# Changing an antibody Fv against flagellar protein FlbD

The target was FlbD, a small bacterial flagellar protein, and the binder was an antibody Fv.

Target sequence: MIKITRFNGEEFVVNCDMIETMEETPDTVITLTNGHKFLARENVDEIIEKVVRFKKKVYSPAIDIEKEV

Starting Fv: VH: QVQLVQSGAEVKKPGSSVKVSCKASGYTFTVYMMNWVRQAPGQGLEWMGRINPEDGYADYNGKFKGRVTITADKSTSTAYMELSSLRSEDTAVYYCARLEYTPSGAMYWGQGTLVTVSS VL: DIVMTQTPLSLPVTPGEPASISCRSSKSLVNKYGKTFLYWYLQKPGQSPQLLIYQVSNRASGVPDRFSGSGSGTDFTLKISRVEAEDVGVYYCAQRLTRSITFGGGTKVEIK

Predicted starting complex, target first:
């Protein structure tokens, strides 16, 4: 789940696993796997970074700070 | 099939306003920006602005800023362009146009609306 | 603002001869991903403009292969290898890199 910004500044949450394609034409167009499309203020790289940060939080093992003896 | 049907031709006096409508069908109106482009007789194409019908956000060509208001009505799938303080040089055909969100970026154009500004 | 300068303004041609139209932009049309947002349109008499070439050199669906686009950065060319009678009209280059669309001044191609 990532936050995306509409052109008027409103934020909404998108299931990033449903993102099929993203293109700048020149506005960023997000196409979902169900065929829905919407525009975002973020560029493609910014959205990729949000997805990367989200997936690291979800799929990374919990960082156990183990003290090595 | 994508269709953009515009309101009919208008004759206006200098100093008045005109509001051109563009009714969209054949696609989800709120997904695509609607652009407005004009063409004076014997002249080239001039982009006026666009609206995102989803959220009402509009961008304007600075040349027209202050005289152009672009709006959209989601319930009727209709976009509007209003031009105020009309001058004789505003005599033109006014088009609405929708872009595809594909690499080709094909445009669907309305049929055009002739606005004549004369005393 | 990006200014699009198109030459020539008028281009009389004999059918079967080649034609070439130049377009220059005041700024590079390349985005940060390397895509170039330069487009060519043809407005036939009495019609709305129609897309010929997208992103410099790609022909739109249904556009004959006698049309070709080339160029880079700020300098672009549309070529018609053999002009046909149906090719008459006004050709526009356009930039779509920014939120606005800026058109060149147009080139009127006509049969002499």
């Amino acid at each position: 789940m990532i936050k995306i910004t509409r052109f008027n500044g409103e934020e909404f949450v998108v299931n990033c696993d449903m993102i099929e394609t993203m293109e700048e034409t020149p506005d960023t167009v997000i196409t979902l796997t169900n065929g829905h499309k919407f525009l975002a203020r973020e560029n493609v790289d910014e959205i990729i970074e949000k997805v990367v940060r989200f997936k690291k939080k979800v799929y990374s093992p919990a960082i156990d700070i183990e003290k090595e003896v | 099939q994508v269709q953009l049907v515009q309101s009919g031709a208008e004759v206006k006096k200098p100093g008045s306003s005109v509001k051109v409508s563009c009714k969209a069908s054949g696609y989800t109106f709120t997904v695509y920006m609607m652009n407005w482009v004009r063409q004076a007789p014997g002249q080239g194409l001039e982009w006026m602005g666009r609206i995102n019908p989803e959220d009402g956000y509009a961008d304007y060509n600075g040349k027209f800023k202050g005289r152009v208001t672009i709006t959209a009505d989601k319930s009727t799938s209709t976009a509007y362009m209003e031009l105020s303080s009309l001058r004789s040089e505003d005599t033109a055909v006014y088009y609405c146009a929708r872009l595809e969100y594909t690499p080709s970026g094909a445009m669907y154009w309305g049929q055009g609306t002739l606005v004549t500004v004369s005393s | 603002d990006i200014v699009m300068t198109q030459t020539p303004l008028s281009l009389p041609v004999t059918p079967g001869e080649p034609a070439s139209i130049s377009c220059r932009s005041s700024k590079s049309l390349v985005n940060k991903y390397g895509k170039t947002f330069l487009y060519w349109y043809l407005q036939k008499p009495g019609q709305s403009p129609q897309l010929l070439i997208y992103q410099v050199s790609n022909r739109a669906s249904g556009v004959p292969d006698r049309f070709s686009g080339s160029g880079s950065g700020t300098d672009f060319t549309l070529k018609i290898s053999r002009v046909e009678a149906e090719d008459v009209g006004v050709y526009y280059c356009a930039q779509r890199l920014t939120r606005s669309i800026t058109f060149g001044g147009g080139t009127k191609v006509e049969i002499k």

The site on FlbD combined hydrophobic residues (F7, V29, L39, V44) with acidic ones (E23, E24, D27, D45) and basic ones (R6, K37, R41), mostly on strands and loops. Numbering runs sequentially along each chain and follows no antibody scheme. All structures and effects on binding described here were computed, so they are plausible estimates and not measurements.

## Trial 1: heavy-chain D55→F and Y57→E, light-chain Y33→R

These changes were predicted to be damaging relative to the starting design. They rearranged aromatic and acidic groups in CDR-H2 and added positive charge to CDR-L1. Neither design could be placed reliably on FlbD, so contacts could not explain the loss.

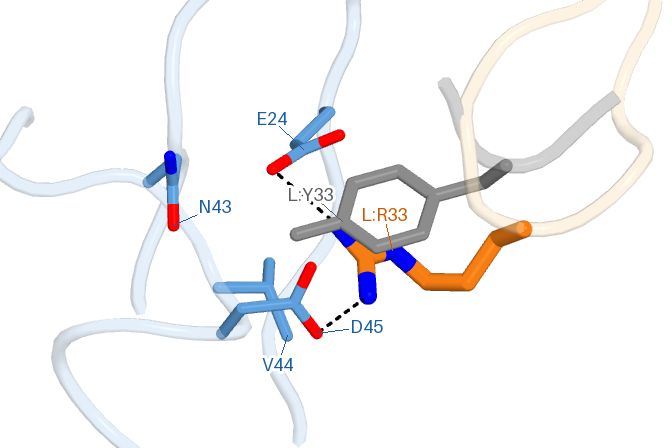
Light-chain Y33→R is shown with target E24, V44 and D45, with the old side chain gray, the new one orange and target residues blue. These views use one predicted model apiece and draw its polar contacts as dashes; only those that persist from model to model count as bonds in the text.

## Trial 2: heavy-chain V31→T, light-chain R96→Y

This pair was predicted to be tolerated without benefit and was not kept. Threonine added a hydroxyl to CDR-H1 at similar size, while tyrosine removed a charge from CDR-L3. The binding geometry stayed uncertain.

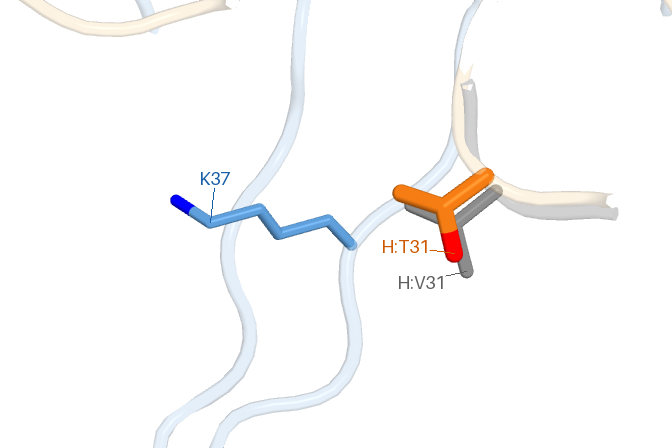
Heavy-chain V31→T is shown with target K37.

## Trial 3: heavy-chain M33→F

Phenylalanine was expected to hurt. It replaced a flexible CDR-H1 side chain with a rigid, bulkier ring, although without a dependable model of the complex, crowding was only a guess.

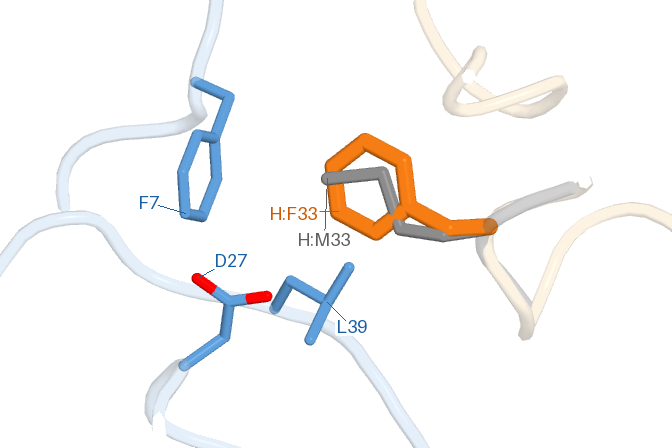
Heavy-chain M33→F is shown with target F7, D27 and L39.

## Trial 4: heavy-chain R50→Y, light-chain Y33→R

The result was a predicted loss. CDR-H2 gave up a positive charge and CDR-L1 acquired one, but there were no trustworthy contacts to show which mattered.

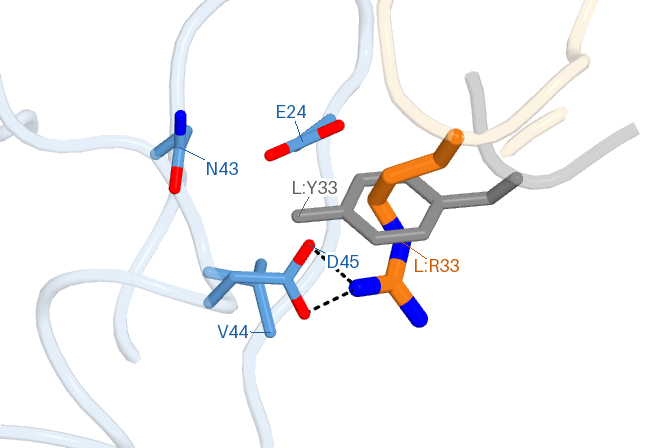
Light-chain Y33→R is shown with target E24, N43, V44 and D45.

## Trial 5: light-chain T98→M

Methionine was predicted to be neutral, so the starting design remained the current lead. Making this CDR-L3 side chain longer and less polar did not settle the Fv's placement.

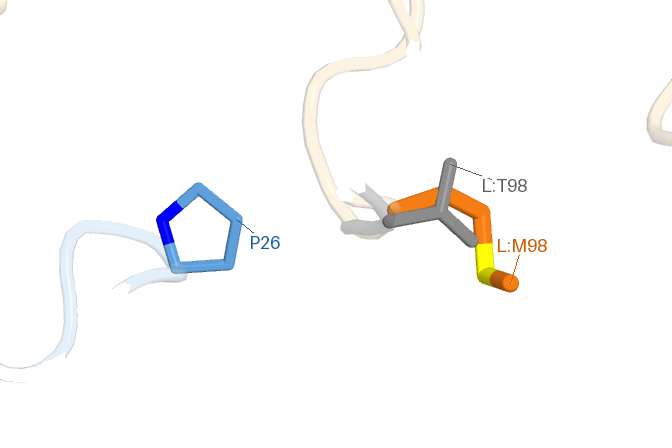
Light-chain T98→M is shown with target P26.

## Trial 6: light-chain F37→L

This change was expected to reduce affinity. Leucine kept the CDR-L1 position hydrophobic but lacked the flat aromatic face, a possible cost that the uncertain structures could not confirm.

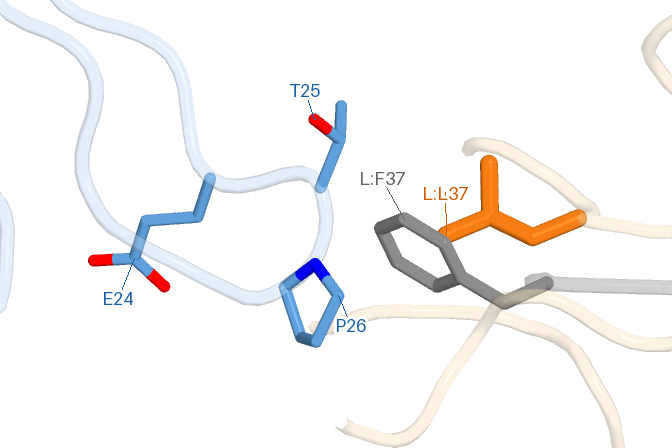
Light-chain F37→L is shown with target E24, T25 and P26.

## Trial 7: heavy-chain V31→E and D55→M, light-chain T98→W

The combination was predicted to destabilize the complex. It added an acid to CDR-H1, removed one from CDR-H2 and put a large ring in CDR-L3. With the interface unresolved, the cause remained unknown.

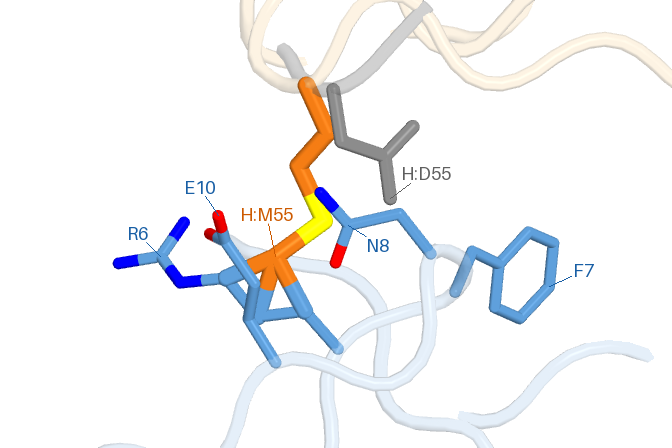
Heavy-chain D55→M is shown with target R6, F7 and N8.

## Trial 8: heavy-chain Y101→R, light-chain K32→L and L97→K

Together these were expected to hurt. Positive charges replaced an aromatic residue in CDR-H3 and an aliphatic one in CDR-L3, while CDR-L1 lost a lysine. Again, no reliable structure accounted for the outcome.

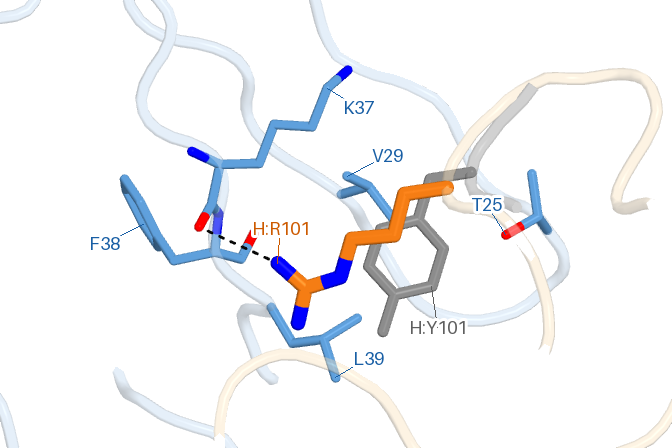
Heavy-chain Y101→R is shown with target T25, V29, K37 and L39.

## Trial 9: heavy-chain D55→G

Glycine was predicted to be damaging. It removed a carboxylate and probably loosened CDR-H2, though the modelled orientation was too doubtful to distinguish these effects.

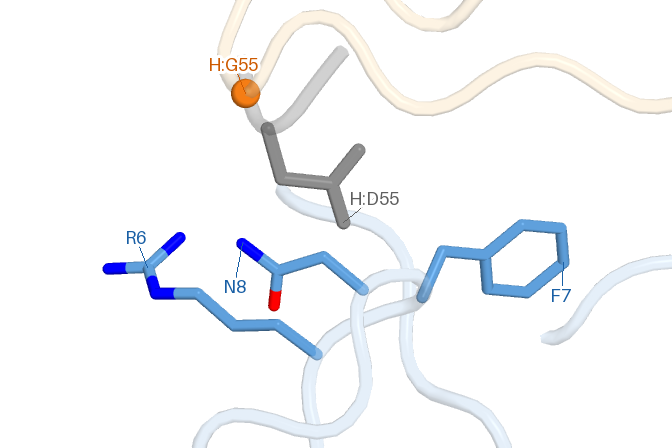
Heavy-chain D55→G is shown with target R6, F7 and N8.

## Trial 10: heavy-chain V31→E and N52→Y, light-chain L97→R

This set gave a large predicted gain and became the current lead. For the first time, the Fv took up a credible position on FlbD. In CDR-H1, heavy-chain E31 lay against target H36 and K37, hydrogen-bonding to H36 and to the backbone of K37. In CDR-H2, heavy-chain Y52 rested on target F7 and L39 and hydrogen-bonded to the L39 backbone. Light-chain R97 in CDR-L3 only grazed target P26.

Tyrosine plausibly suited this spot because it can cover hydrophobic side chains while satisfying a polar backbone group. The contacts pointed toward the heavy-chain changes, but none of the three was tested alone.

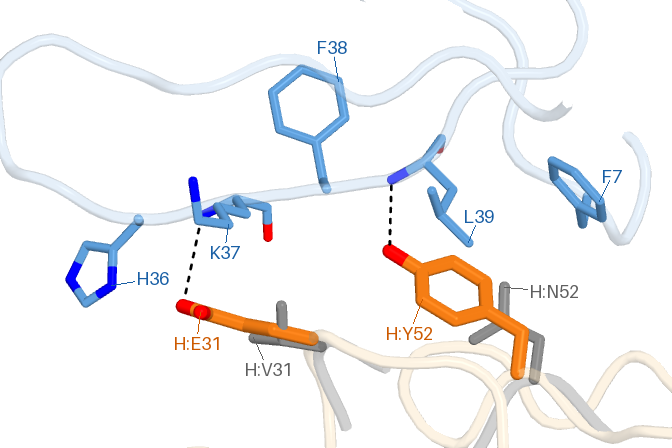
Heavy-chain V31→E and N52→Y are shown with target F7, H36, K37 and L39.

## Trial 11: heavy-chain M33→L

Leucine was expected to enhance affinity and was carried forward. The methionine had touched target F7 and L39, whereas leucine touched only L39, so added contact did not explain the gain. Given the earlier predicted loss with phenylalanine, a compact aliphatic side chain may simply have fitted better.

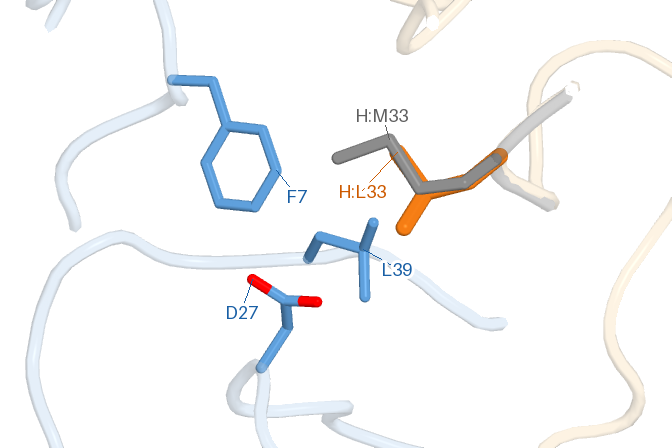
Heavy-chain M33→L is shown with target F7, D27 and L39.

## Trial 12: heavy-chain R50→K and Y101→I

This pair was predicted to be severely damaging. In the current lead, heavy-chain R50 formed a salt bridge with target D27, and heavy-chain Y101 lay across target T25, V29, K37 and L39. The variant could no longer be positioned with confidence. Lysine kept the charge but lacked arginine's broad hydrogen-bonding group, and isoleucine lacked tyrosine's reach. Either difference could have been responsible.

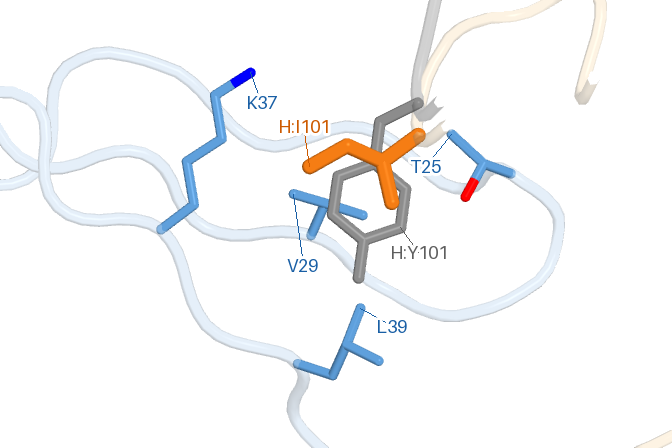
Heavy-chain Y101→I is shown with target T25, V29, K37 and L39.

## Trial 13: heavy-chain D55→E, Y101→D and P103→L

These changes were expected to reduce affinity. Heavy-chain D101 merely brushed target T25, giving up the tyrosine's broad packing, and a short acid probably suited that partly hydrophobic surface poorly. Heavy-chain E55 kept the hydrogen bonds to the backbone of target F7 and N8 but stopped packing against N8. Heavy-chain position 103 hardly reached target E23 with either residue.

Elsewhere, heavy-chain Y57 gained a hydrogen bond to target R41, while heavy-chain E31 lost its bond to target H36 and heavy-chain E54 lost its salt bridge to target R6. No single change could be blamed.

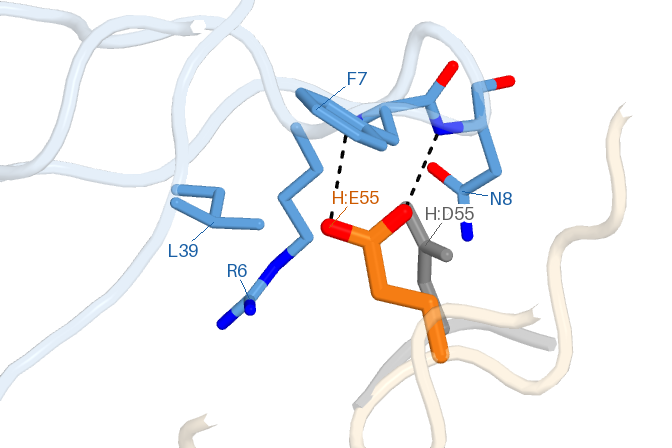
Heavy-chain D55→E is shown with target R6, F7 and N8.

## Trial 14: heavy-chain R50→G and Y52→F, light-chain R97→I

The outcome was a large predicted loss, and the complex lost its well-defined arrangement. Glycine could not form the salt bridge to target D27, and phenylalanine lacked the hydroxyl that presumably bonded to the target L39 backbone. Light-chain R97 had made only marginal contact with target P26, so the heavy-chain changes were the likelier causes, though this was not isolated.

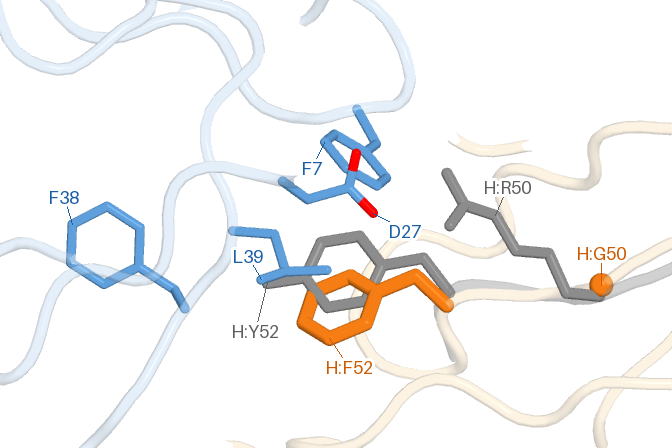
Heavy-chain Y52→F and R50→G are shown with target F7, D27 and L39.

## Trial 15: heavy-chain G105→D, light-chain Y33→F

The pair was predicted to be advantageous and joined the current lead. In CDR-H3, heavy-chain G105 had made no lasting target contact, whereas aspartate formed a salt bridge with target K37. Light-chain Y33 had packed against and hydrogen-bonded to target E24 and D45. Phenylalanine gave up those bonds and sat against target E24 and V44.

Heavy-chain T102 also gained contact with target E23, while heavy-chain Y101 lost contact with target T25. The new charge pair and nonpolar packing may have outweighed the lost hydrogen bonds, but their shares could not be separated.

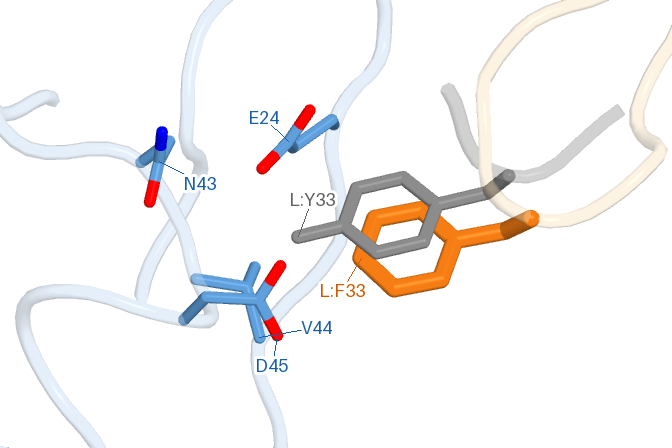
Light-chain Y33→F is shown with target E24, V44 and D45.

## Trial 16: heavy-chain D55→E

On its own, this change was expected to hurt, and it was not kept. Glutamate retained the contacts with target R6 and F7 and the hydrogen bonds to the F7 and N8 backbone. However, it lost both the packing against target N8 and the bond from its own backbone to that residue. Neighboring heavy-chain E54 also lost its packing and salt bridge with target R6. That bridge had vanished in trial 13 too, suggesting that one extra methylene disturbed the fit between the two loops.

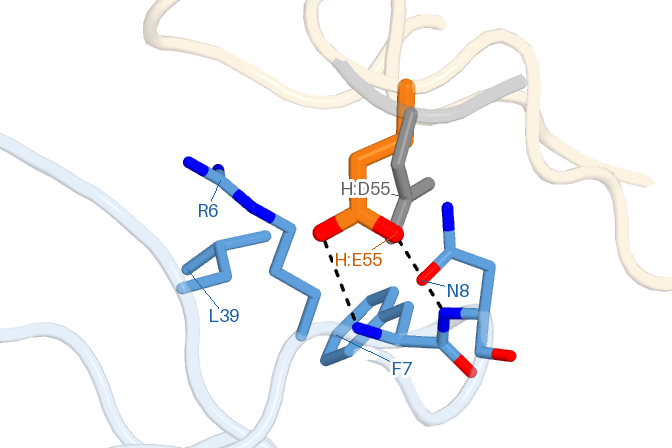
Heavy-chain D55→E is shown with target R6, F7, N8 and L39.

## The final design

The best design came from trial 15. It carried heavy-chain V31→E, M33→L, N52→Y and G105→D, with light-chain Y33→F and L97→R. It represented a large predicted gain over the start, and its interface was modelled with moderate confidence.

Final Fv: VH: QVQLVQSGAEVKKPGSSVKVSCKASGYTFTEYLMNWVRQAPGQGLEWMGRIYPEDGYADYNGKFKGRVTITADKSTSTAYMELSSLRSEDTAVYYCARLEYTPSDAMYWGQGTLVTVSS VL: DIVMTQTPLSLPVTPGEPASISCRSSKSLVNKFGKTFLYWYLQKPGQSPQLLIYQVSNRASGVPDRFSGSGSGTDFTLKISRVEAEDVGVYYCAQRRTRSITFGGGTKVEIK

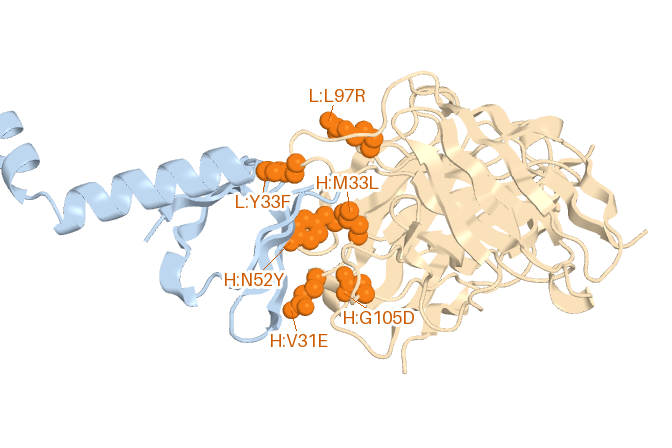
The whole final complex is shown with the target pale blue, the binder pale orange and side chains that differ from the start as orange spheres.

## What FlbD wanted from a binder

The predictions favored hydrophobic cover for target F7, V29 and L39, supplied by heavy-chain tyrosines Y52, Y57 and Y101 and the compact heavy-chain L33. Light-chain F33 and F37 added aromatic packing around target E24, reaching target V44 and T25 respectively.

Around this patch, the favored design matched charges. Heavy-chain R50 paired with target D27, heavy-chain E54 with target R6, heavy-chain D105 with target K37, and light-chain K32 with target E24 and D45. Heavy-chain E31 hydrogen-bonded to target H36, and the short heavy-chain D55 to the backbone of target F7 and N8.

Single changes argued against glutamate or glycine at heavy-chain 55, phenylalanine at heavy-chain 33 and leucine at light-chain 37, although only the glutamate was tested in a well-defined complex. The largest predicted losses came from replacing heavy-chain R50 along with heavy-chain Y52 or Y101, so the predictions favored keeping all three, even over chemically similar substitutes.